The target is an ABM domain-containing protein from Phaeosphaeriaceae.

Target sequence: MAASATPQAAITTSVHVKVIVDPVNTAAFLAALKRAQTVVTALPESVSWELYHKPEAPGEFRYTENWNASLEWIMAAAAENEACQEYFATTEKMLIKPREMEVWTRMDGDGWVVLKE

Starting nanobody, numbered sequentially along its chain: QVQLVESGGGLVQPGGSLRLSCAASGFTPSNSIMGWFRQDPGKEREFVAALSWGAGLAAYADSVKGRFTISRDNAKNTLYLQMNNPKPEDTAVYYCARHVKKGYTSDPRAYEYWGQGTQVTVSS

Folding the sequences together gives this model.
């Protein structure tokens, strides 16, 4: 049995978020995001979480949340979570554009999932 | 007092568009999941779409994906349903609702507060 492969077969939902903040707000934005990330990744249903930036485009970020949960569960959990509520309320005024949120299902099987050490 | 008041219903032709509004008062929407449901006479309410207000995450019934968009205006405390390319089977009374109980956002039993509804009729 391949225990490391089994947890990745459990990802049902991937949430991809693009945010663009005024660069003057970068430090405040990242502080707020870190607090939300900490609470989110403490949940057993959270499988992985990554933040990306483009050095040539200050203020532009993308983060990916991989979940072992349905979208509906994730929506309810975020609505009940005080840290998530604070994050959205605090950061909304920092954004130059509305958040772009996409929801995807990971393609399991046929070797599309490859994890390296 | 929680109040939800729908507006914007009416007659629309197939392939056209219509935007429904739901004015919300008596609560802080940022903590809420809000939904749109619809109902034919004699049937149970059918899930159309739901939105986590703070997160902006949205879920849709398969029958409306790609055609309807749920959104909100935080300054006006108003939820919207943009209905593009409506079909005759979209004819129904549309309800705005607030999710307050544990349960899936597609389950009307998880919603406690409901508006009075607005009729949408798609001509055949």
């Amino acid at each position: 049995m391949a225990a490391s492969a089994t947890p990745q077969a459990a990802i049902t939902t991937s949430v991809h978020v693009k945010v663009i903040v005024d660069p003057v707000n970068t430090a405040a934005f990242l502080a707020a995001l870190k607090r939300a990330q900490t609470v989110v990744t403490a949940l057993p249903e959270s499988v992985s979480w990554e933040l990306y930036h483009k050095p040539e485009a200050p203020g532009e970020f993308r983060y990916t949340e991989n979940w072992n949960a349905s979208l509906e569960w994730i929506m309810a959990a975020a609505a009940e979570n005080e840290a998530c509520q604070e994050y959205f309320a605090t950061t909304e005024k920092m954004l130059i554009k509305p958040r772009e949120m996409e929801v995807w299902t990971r393609m399991d099987g046929d070797g599309w999932v490859v994890l390296k050490e | 007092q929680v109040q939800l008041v729908e507006s914007g219903g009416g007659l629309v032709q197939p392939g056209g568009s219509l935007r429904l509004s739901c004015a919300a008062s008596g609560f802080t929407p940022s903590n809420s999941i809000m939904g749109w449901f619809r109902q034919d006479p004699g049937k149970e309410r059918e899930f159309v779409a739901a939105l986590s207000w703070g997160a902006g995450l949205a879920a849709y019934a398969d029958s409306v994906k790609g055609r309807f968009t749920i959104s909100r205006d935080n300054a006006k405390n108003t939820l919207y349903l943009q209905m593009n390319n409506p079909k005759p089977e979209d004819t129904a009374v549309y309800y705005c609702a607030r999710h307050v109980k544990k349960g899936y956002t597609s389950d009307p039993r998880a919603y406690e507060y409901w508006g009075q509804g607005t009729q949408v009729t798609v001509s055949s």

All structures and outcomes here are computed predictions, and real binding may differ.

## Trial 1: Leu57

With alanine in place of the binder's Leu57, in CDR2, the variant is predicted to underperform the baseline, here the starting design. Leucine rests against the target's Leu71, Met75 and Met101, bridging a helix and a strand. The variant has no reliable pose, probably because a methyl group cannot cover that hydrophobic patch.

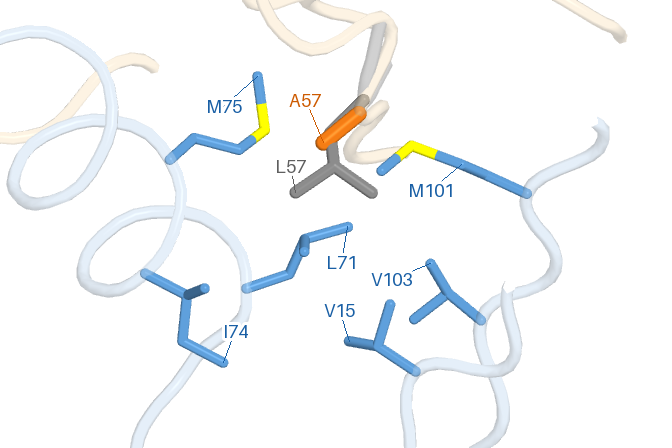
Alanine in place of Leu57 near target Leu71, Met75 and Met101, with the old side chain gray, the new one orange and target residues blue. Dashes in these pictures mark polar contacts in a single prediction; the text follows the consensus of the predictions, so the two can differ.

## Trial 2: Ser106

With asparagine in place of Ser106 in CDR3, predicted engagement of the target strengthens. Serine makes no consistent contact, whereas the longer polar side chain reaches the target's Glu72. The binder's Ala59 also settles against Leu71 and Glu72, and its Lys102 against Glu80, suggesting a closer fit along that helix. This becomes the baseline.

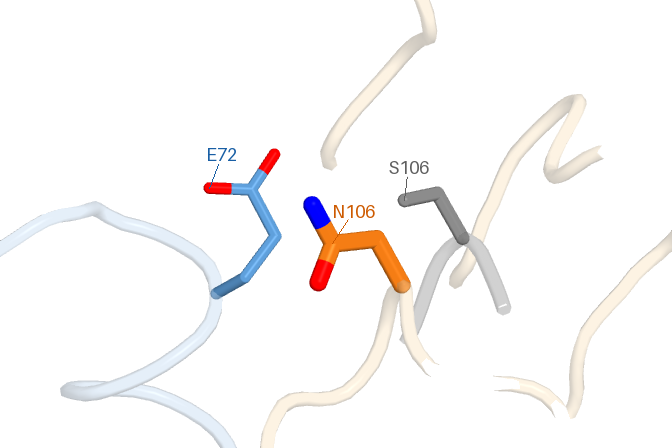
Asparagine in place of Ser106, with target Glu72.

## Trial 3: Ala58 and Gly103

Isoleucine in place of Ala58 in CDR2 and phenylalanine in place of Gly103 in CDR3 are predicted to weaken binding sharply. Ala58 only grazes the target's Leu71 and Met75, as Gly103 does Ala76 and Glu80. No dependable pose emerges. Either site may lack room for a bulky group, and the baseline stays.

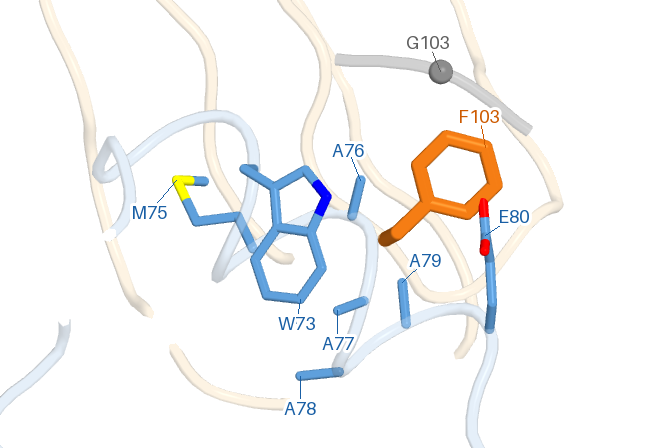
Phenylalanine in place of Gly103, laid onto the earlier design's pose, near target Ala76 and Glu80.

## Trial 4: Tyr104

With phenylalanine in place of Tyr104 in CDR3, the variant is predicted to roughly match the baseline. Both rings lie against the target's Glu72 and Trp73, so the hydroxyl appears to add little. Tyrosine stays.

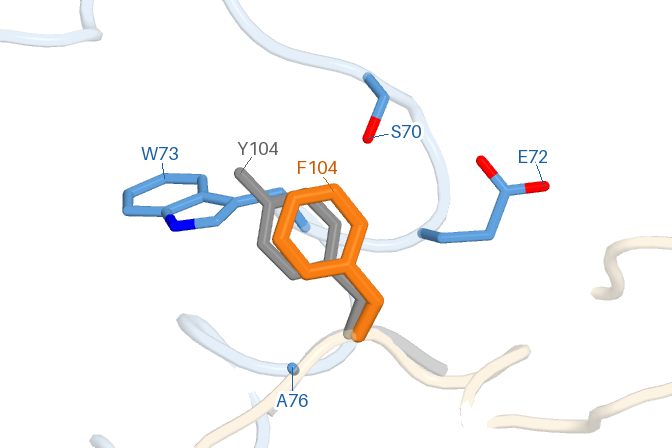
Phenylalanine in place of Tyr104, with target Glu72 and Trp73.

## Trial 5: Gly54

Modelled engagement improves with alanine in place of Gly54 in CDR2. Glycine merely brushes the target's Glu92, while alanine packs against Phe88. The added methyl gives that aromatic ring a nonpolar partner and may also steady the loop. The mutation is kept.

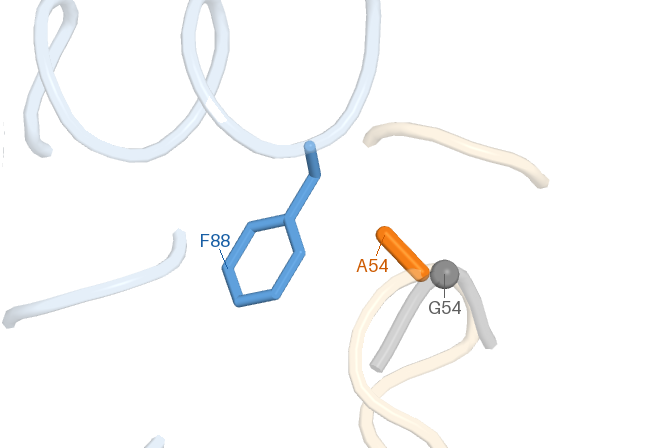
Alanine in place of Gly54, with target Phe88.

## Trial 6: Leu57 and Ala58

Serine in place of Leu57 and leucine in place of Ala58, both in CDR2, are predicted to weaken binding greatly. Serine still meets the target's Met75 and Met101 but loses Leu71, and the new leucine only skims Leu71 and Met75, as alanine does. Moving the hydrophobic bulk one position along apparently cannot replace Leu57. Neither mutation is kept.

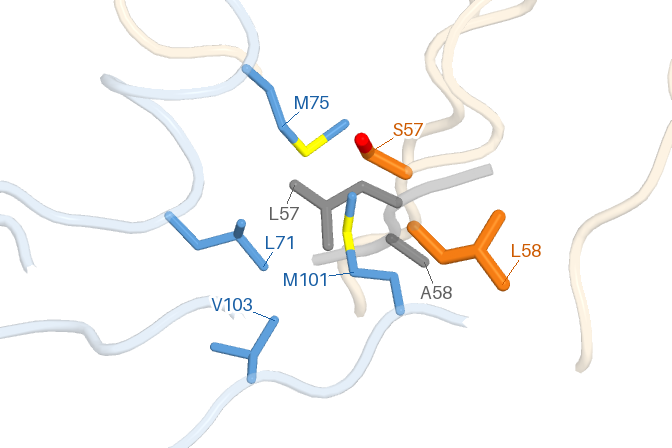
Serine in place of Leu57 and leucine in place of Ala58, with target Leu71, Met75 and Met101.

## Trial 7: Leu51, Tyr104 and Thr105

With isoleucine in place of Leu51 in CDR2, plus methionine in place of Tyr104 and arginine in place of Thr105 in CDR3, the variant is predicted to fall far below the baseline. Leu51 hardly meets the target's Met75, but Tyr104 covers Glu72 and Trp73, and Thr105 sits against Glu72, Met75 and Ala76. The variant cannot be placed with confidence. Arginine may be too large so close to the helix, though any of the mutations could be responsible. The baseline holds.

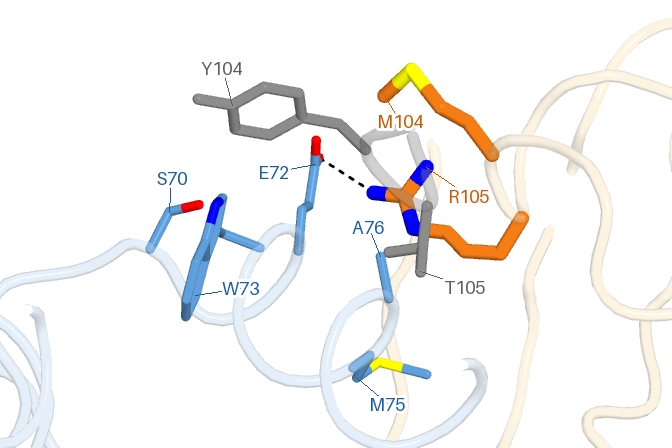
Arginine in place of Thr105 and methionine in place of Tyr104, with target Glu72, Trp73, Met75 and Ala76.

## Trial 8: Lys102 and Tyr104

Predicted engagement rises with glycine in place of Lys102 and proline in place of Tyr104, both in CDR3. Position 102 largely releases the target's Glu80, but the binder's Lys101 takes over, keeping a positive charge by that carboxylate. Proline retains the Glu72 contact and gives up Trp73. Flexible glycine and rigid proline may together shape the loop more favorably, and both carry forward.

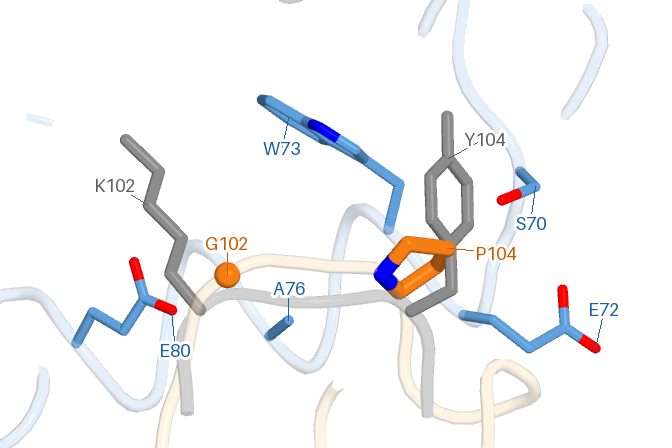
Proline in place of Tyr104 and glycine in place of Lys102, with target Glu72, Trp73 and Glu80.

## Trial 9: Ala58 and Asn106

Proline in place of Ala58 in CDR2 and glycine in place of Asn106 in CDR3 are expected to weaken binding severely. Position 58 remains marginal to the target's Leu71 and Met75. Glycine nearly loses Glu72, which also loses its packing with the binder's Pro104 and its backbone hydrogen bond with Thr105. New contacts, from binder Ala59 to Met75 and from the Gly102 backbone to Glu80, apparently cannot offset the loosened grip on Glu72. The pair is dropped.

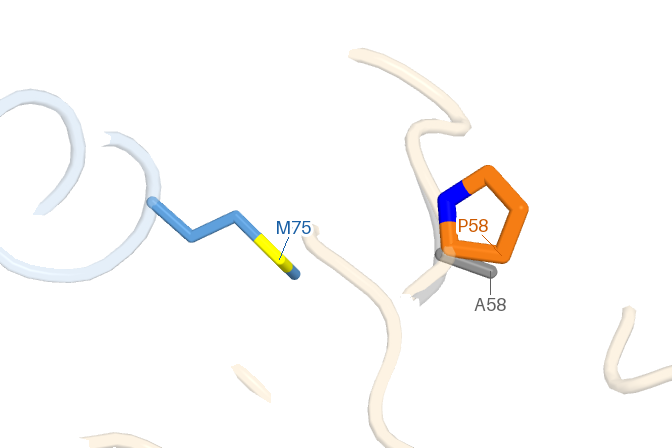
Proline in place of Ala58, with target Met75.

## Trial 10: Ser52 and Lys101

With glycine in place of Ser52 in CDR2 and tyrosine in place of Lys101 in CDR3, the variant is predicted to trail the baseline. Glycine, like serine, scarcely reaches the target's Met75. Tyrosine keeps little of lysine's contact with Glu80 and has no charge to complement it, a plausible but unisolated cause. The baseline is unchanged.

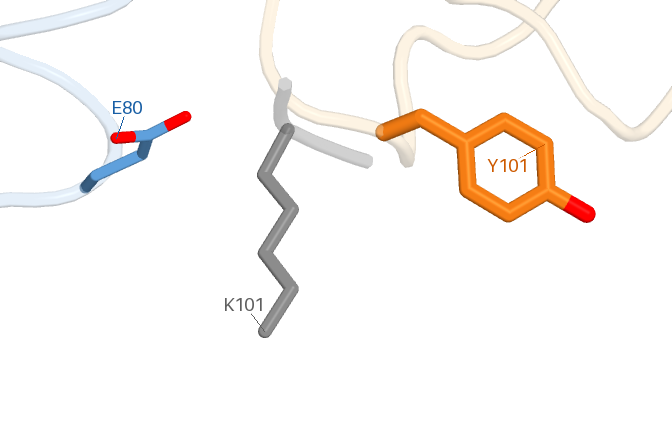
Tyrosine in place of Lys101, with target Glu80.

## Trial 11: Thr105 and Pro108

Computed engagement grows with alanine in place of Thr105 and valine in place of Pro108, both in CDR3. Alanine preserves the backbone-to-backbone hydrogen bond and packing with the target's Glu72, and trades Ala76 for Met75. Position 108 makes no steady contact either way. The binder's Asn31 gains Gln85 and its Leu57 gains target Val103. The smaller side chain may seat the binder more closely, or valine may act through loop shape. Both join the baseline.

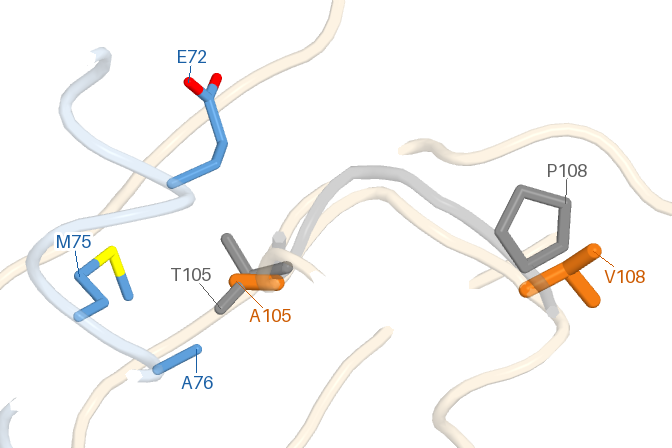
Alanine in place of Thr105 and valine in place of Pro108, with target Glu72, Met75 and Ala76.

## Trial 12: Ser52 and Asn106

Arginine in place of Ser52 in CDR2 and leucine in place of Asn106 in CDR3 are predicted to weaken binding substantially. Arginine reaches the target's Ala78, Ala79 and Phe88 and hydrogen-bonds to the Ala78 backbone. Leucine keeps Glu72, and the binder's Gly102 backbone bonds to Glu80. However, binder Ile33 loses Ala76, Leu57 loses Val103 and Ala59 loses Glu72. Burying a charge among nonpolar residues may be costly, as may removing the amide beside Glu72. Neither is kept.

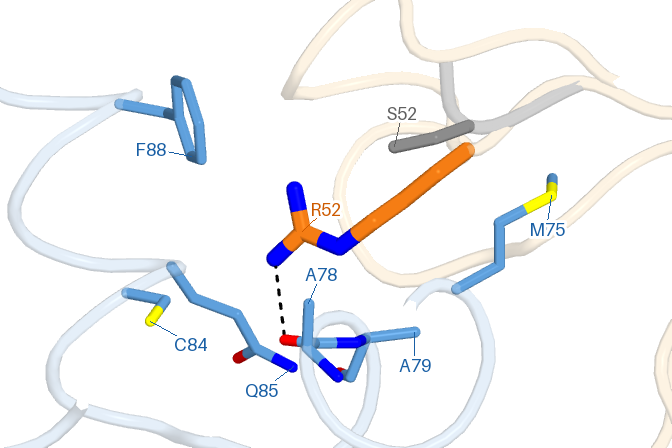
Arginine in place of Ser52, with target Met75, Ala78, Ala79 and Phe88.

## Trial 13: Asn31 and Asn106

With leucine in place of Asn31 in CDR1 and valine in place of Asn106 in CDR3, the variant is predicted to perform far worse than the baseline. The new side chains still meet the target's Gln85 and Glu72, respectively, but offer these polar partners no hydrogen bonding. Although the binder's Gly102 backbone bonds to Glu80, its Ile33 loses Ala76, Leu57 loses Val103 and Ala105 loses Met75, suggesting poorer seating. The baseline stands.

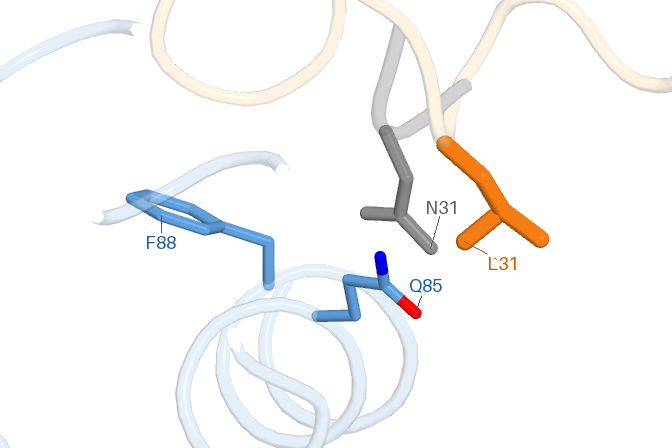
Leucine in place of Asn31, with target Gln85 and Phe88.

## Trial 14: Leu51, Ala55 and Leu57

Predicted engagement wanes with methionine in place of Leu51, valine in place of Ala55 and valine in place of Leu57, all in CDR2. Position 51 stays at the fringe of the target's Met75, and position 55 adds Met101 to its Phe88 contact. The shorter Val57 keeps Leu71, Met75 and Met101 but misses Val103, while the binder's Ala54 leaves Phe88. These losses may outweigh the gain, and the set is dropped.

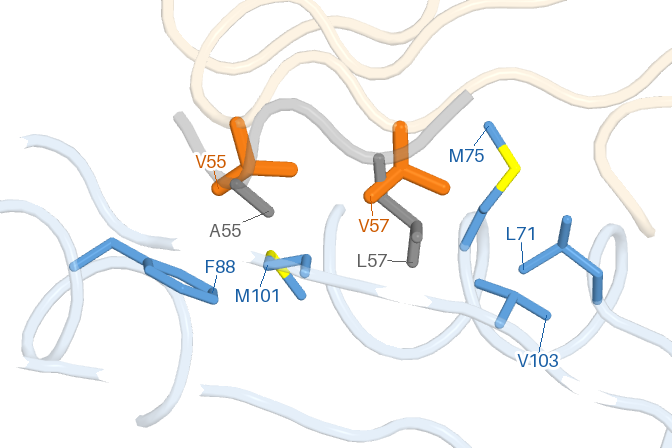
Valine in place of both Leu57 and Ala55, with target Leu71, Met75, Phe88, Met101 and Val103.

## Trial 15: Ala50 and Ser52

Threonine in place of Ala50 and asparagine in place of Ser52, both in CDR2, are predicted to weaken binding greatly. Both move from slight to direct contact with the target's Met75, threonine by packing and asparagine by a hydrogen bond to its backbone. The binder's Leu57 loses Val103. Polar groups may suit this hydrophobic spot poorly, though the contacts hardly explain so large a drop. The baseline stays.

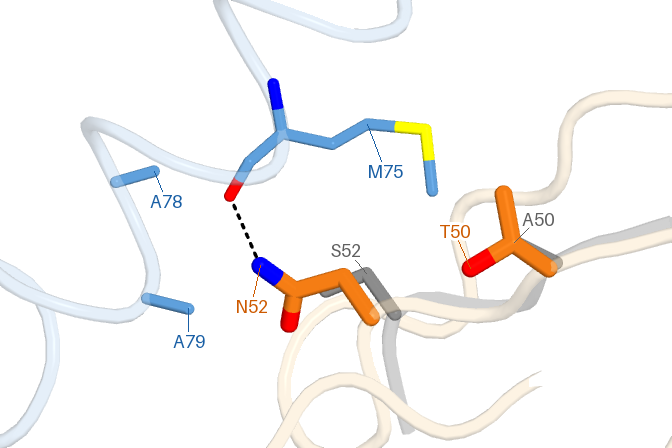
Asparagine in place of Ser52 and threonine in place of Ala50, with target Met75, Ala78 and Ala79.

## Trial 16: Asn106

With tyrosine in place of Asn106 in CDR3, the variant is predicted to lag far behind the baseline. Tyrosine still meets the target's Glu72, but the binder's Ala105 loses Met75 and its Leu57 loses Val103. This lone mutation shows that touching Glu72 is not enough, and the ring may displace nearby packing. Asparagine stays.

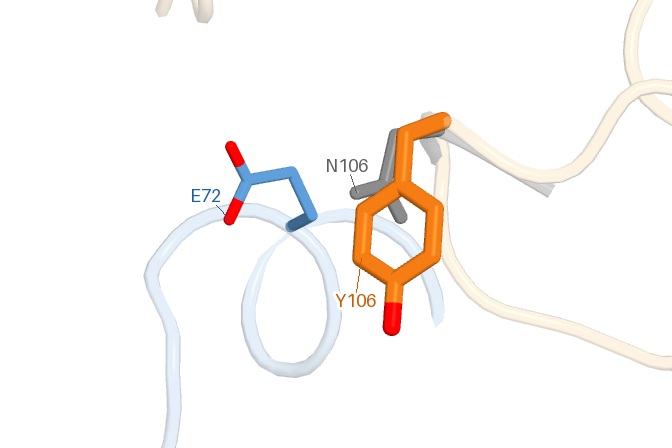
Tyrosine in place of Asn106, with target Glu72.

## Trial 17: Asn31, Ser32 and Ser52

With lysine in place of Asn31 and tyrosine in place of Ser32 in CDR1, plus leucine in place of Ser52 in CDR2, modelled engagement strengthens. Lysine loosens the contact with the target's Gln85 and grazes Ala79, while position 32 still has no steady partner. Leucine extends serine's faint Met75 contact into packing against Met75, Ala79 and Phe88. The binder's Ala59 gains Met75, though Leu57 loses Val103. Filling this nonpolar space with an uncharged, aliphatic group is the likeliest benefit, but it is not isolated. All three carry forward.

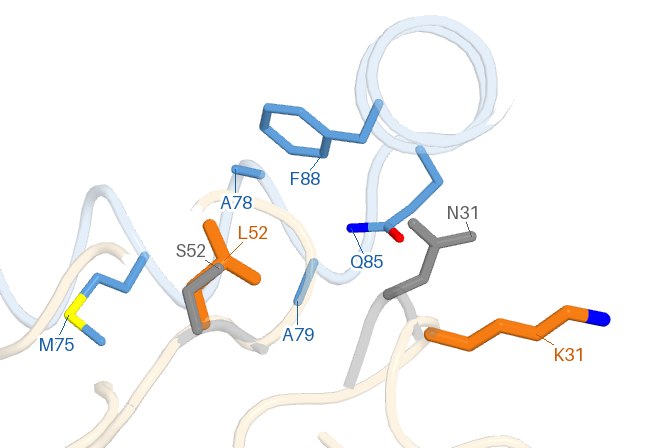
Leucine in place of Ser52 and lysine in place of Asn31, with target Met75, Ala79, Gln85 and Phe88.

## Trial 18: Ala55

Isoleucine in place of Ala55 in CDR2 is predicted to leave binding about the same. It retains the target's Phe88 and adds Arg99 and Met101. The position appears to tolerate bulk, but the contacts do not explain why it brings no gain. Alanine stays.

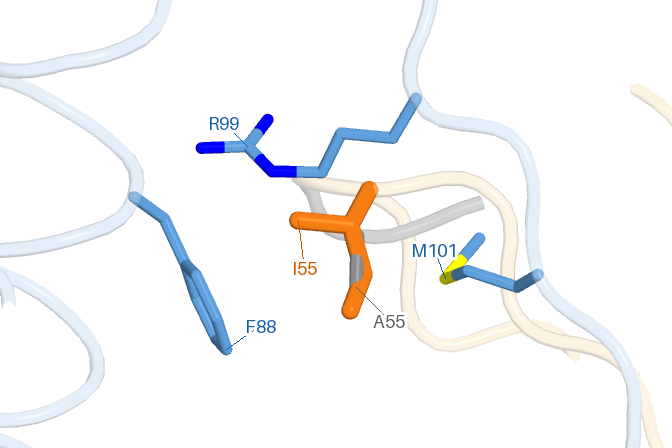
Isoleucine in place of Ala55, with target Phe88, Arg99 and Met101.

## The final design and the target's preferences

The best design is the trial 17 variant, with a confidently modelled interface and predicted binding far better than the start.

Final sequence: QVQLVESGGGLVQPGGSLRLSCAASGFTPSKYIMGWFRQDPGKEREFVAALLWAAGLAAYADSVKGRFTISRDNAKNTLYLQMNNPKPEDTAVYYCARHVKGGPANDVRAYEYWGQGTQVTVSS

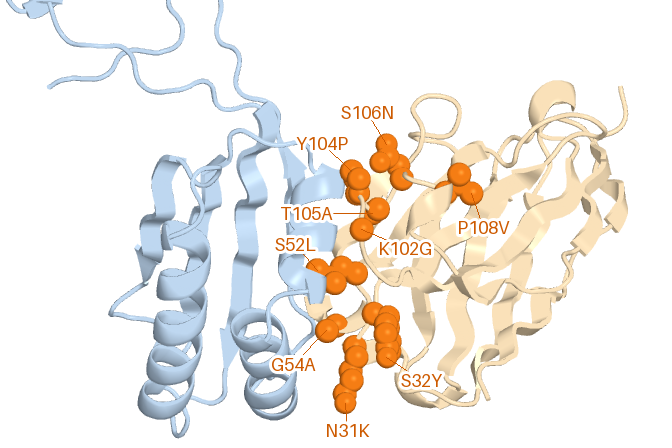
The whole final complex, target pale blue and binder pale orange, with side chains that differ from the start as orange spheres.

The predictions favor nonpolar cover for the target's Met75 and its surroundings. The binder's Leu57 spans Leu71, Met75 and Met101, and every shorter replacement fares worse. Leu52 joins Met75 and Ala79 to Phe88, while Ile33 and Ala59 lie along the helix. Alanine suffices against Phe88 at binder positions 54 and 55, with the Ala54 backbone also bonding to target Arg99.

At the target's Glu72, the predictions favor a compact CDR3: Pro104, a small Ala105 whose backbone makes a hydrogen bond, and the modest polar side chain of Asn106. Binder Lys101 supplies a positive partner for target Glu80. Packing on target Trp73 or Val103 appears dispensable.

The predictions argue against shortening Leu57 or putting tyrosine at 106. With less certainty, since these mutations come in combinations, they also disfavor glycine or aliphatic residues at binder position 106, arginine or asparagine at 52, replacing Ala58 or Lys101, and large side chains at 103 or 105. Added contacts seem to help only when their chemistry suits the site and the rest of the interface stays seated.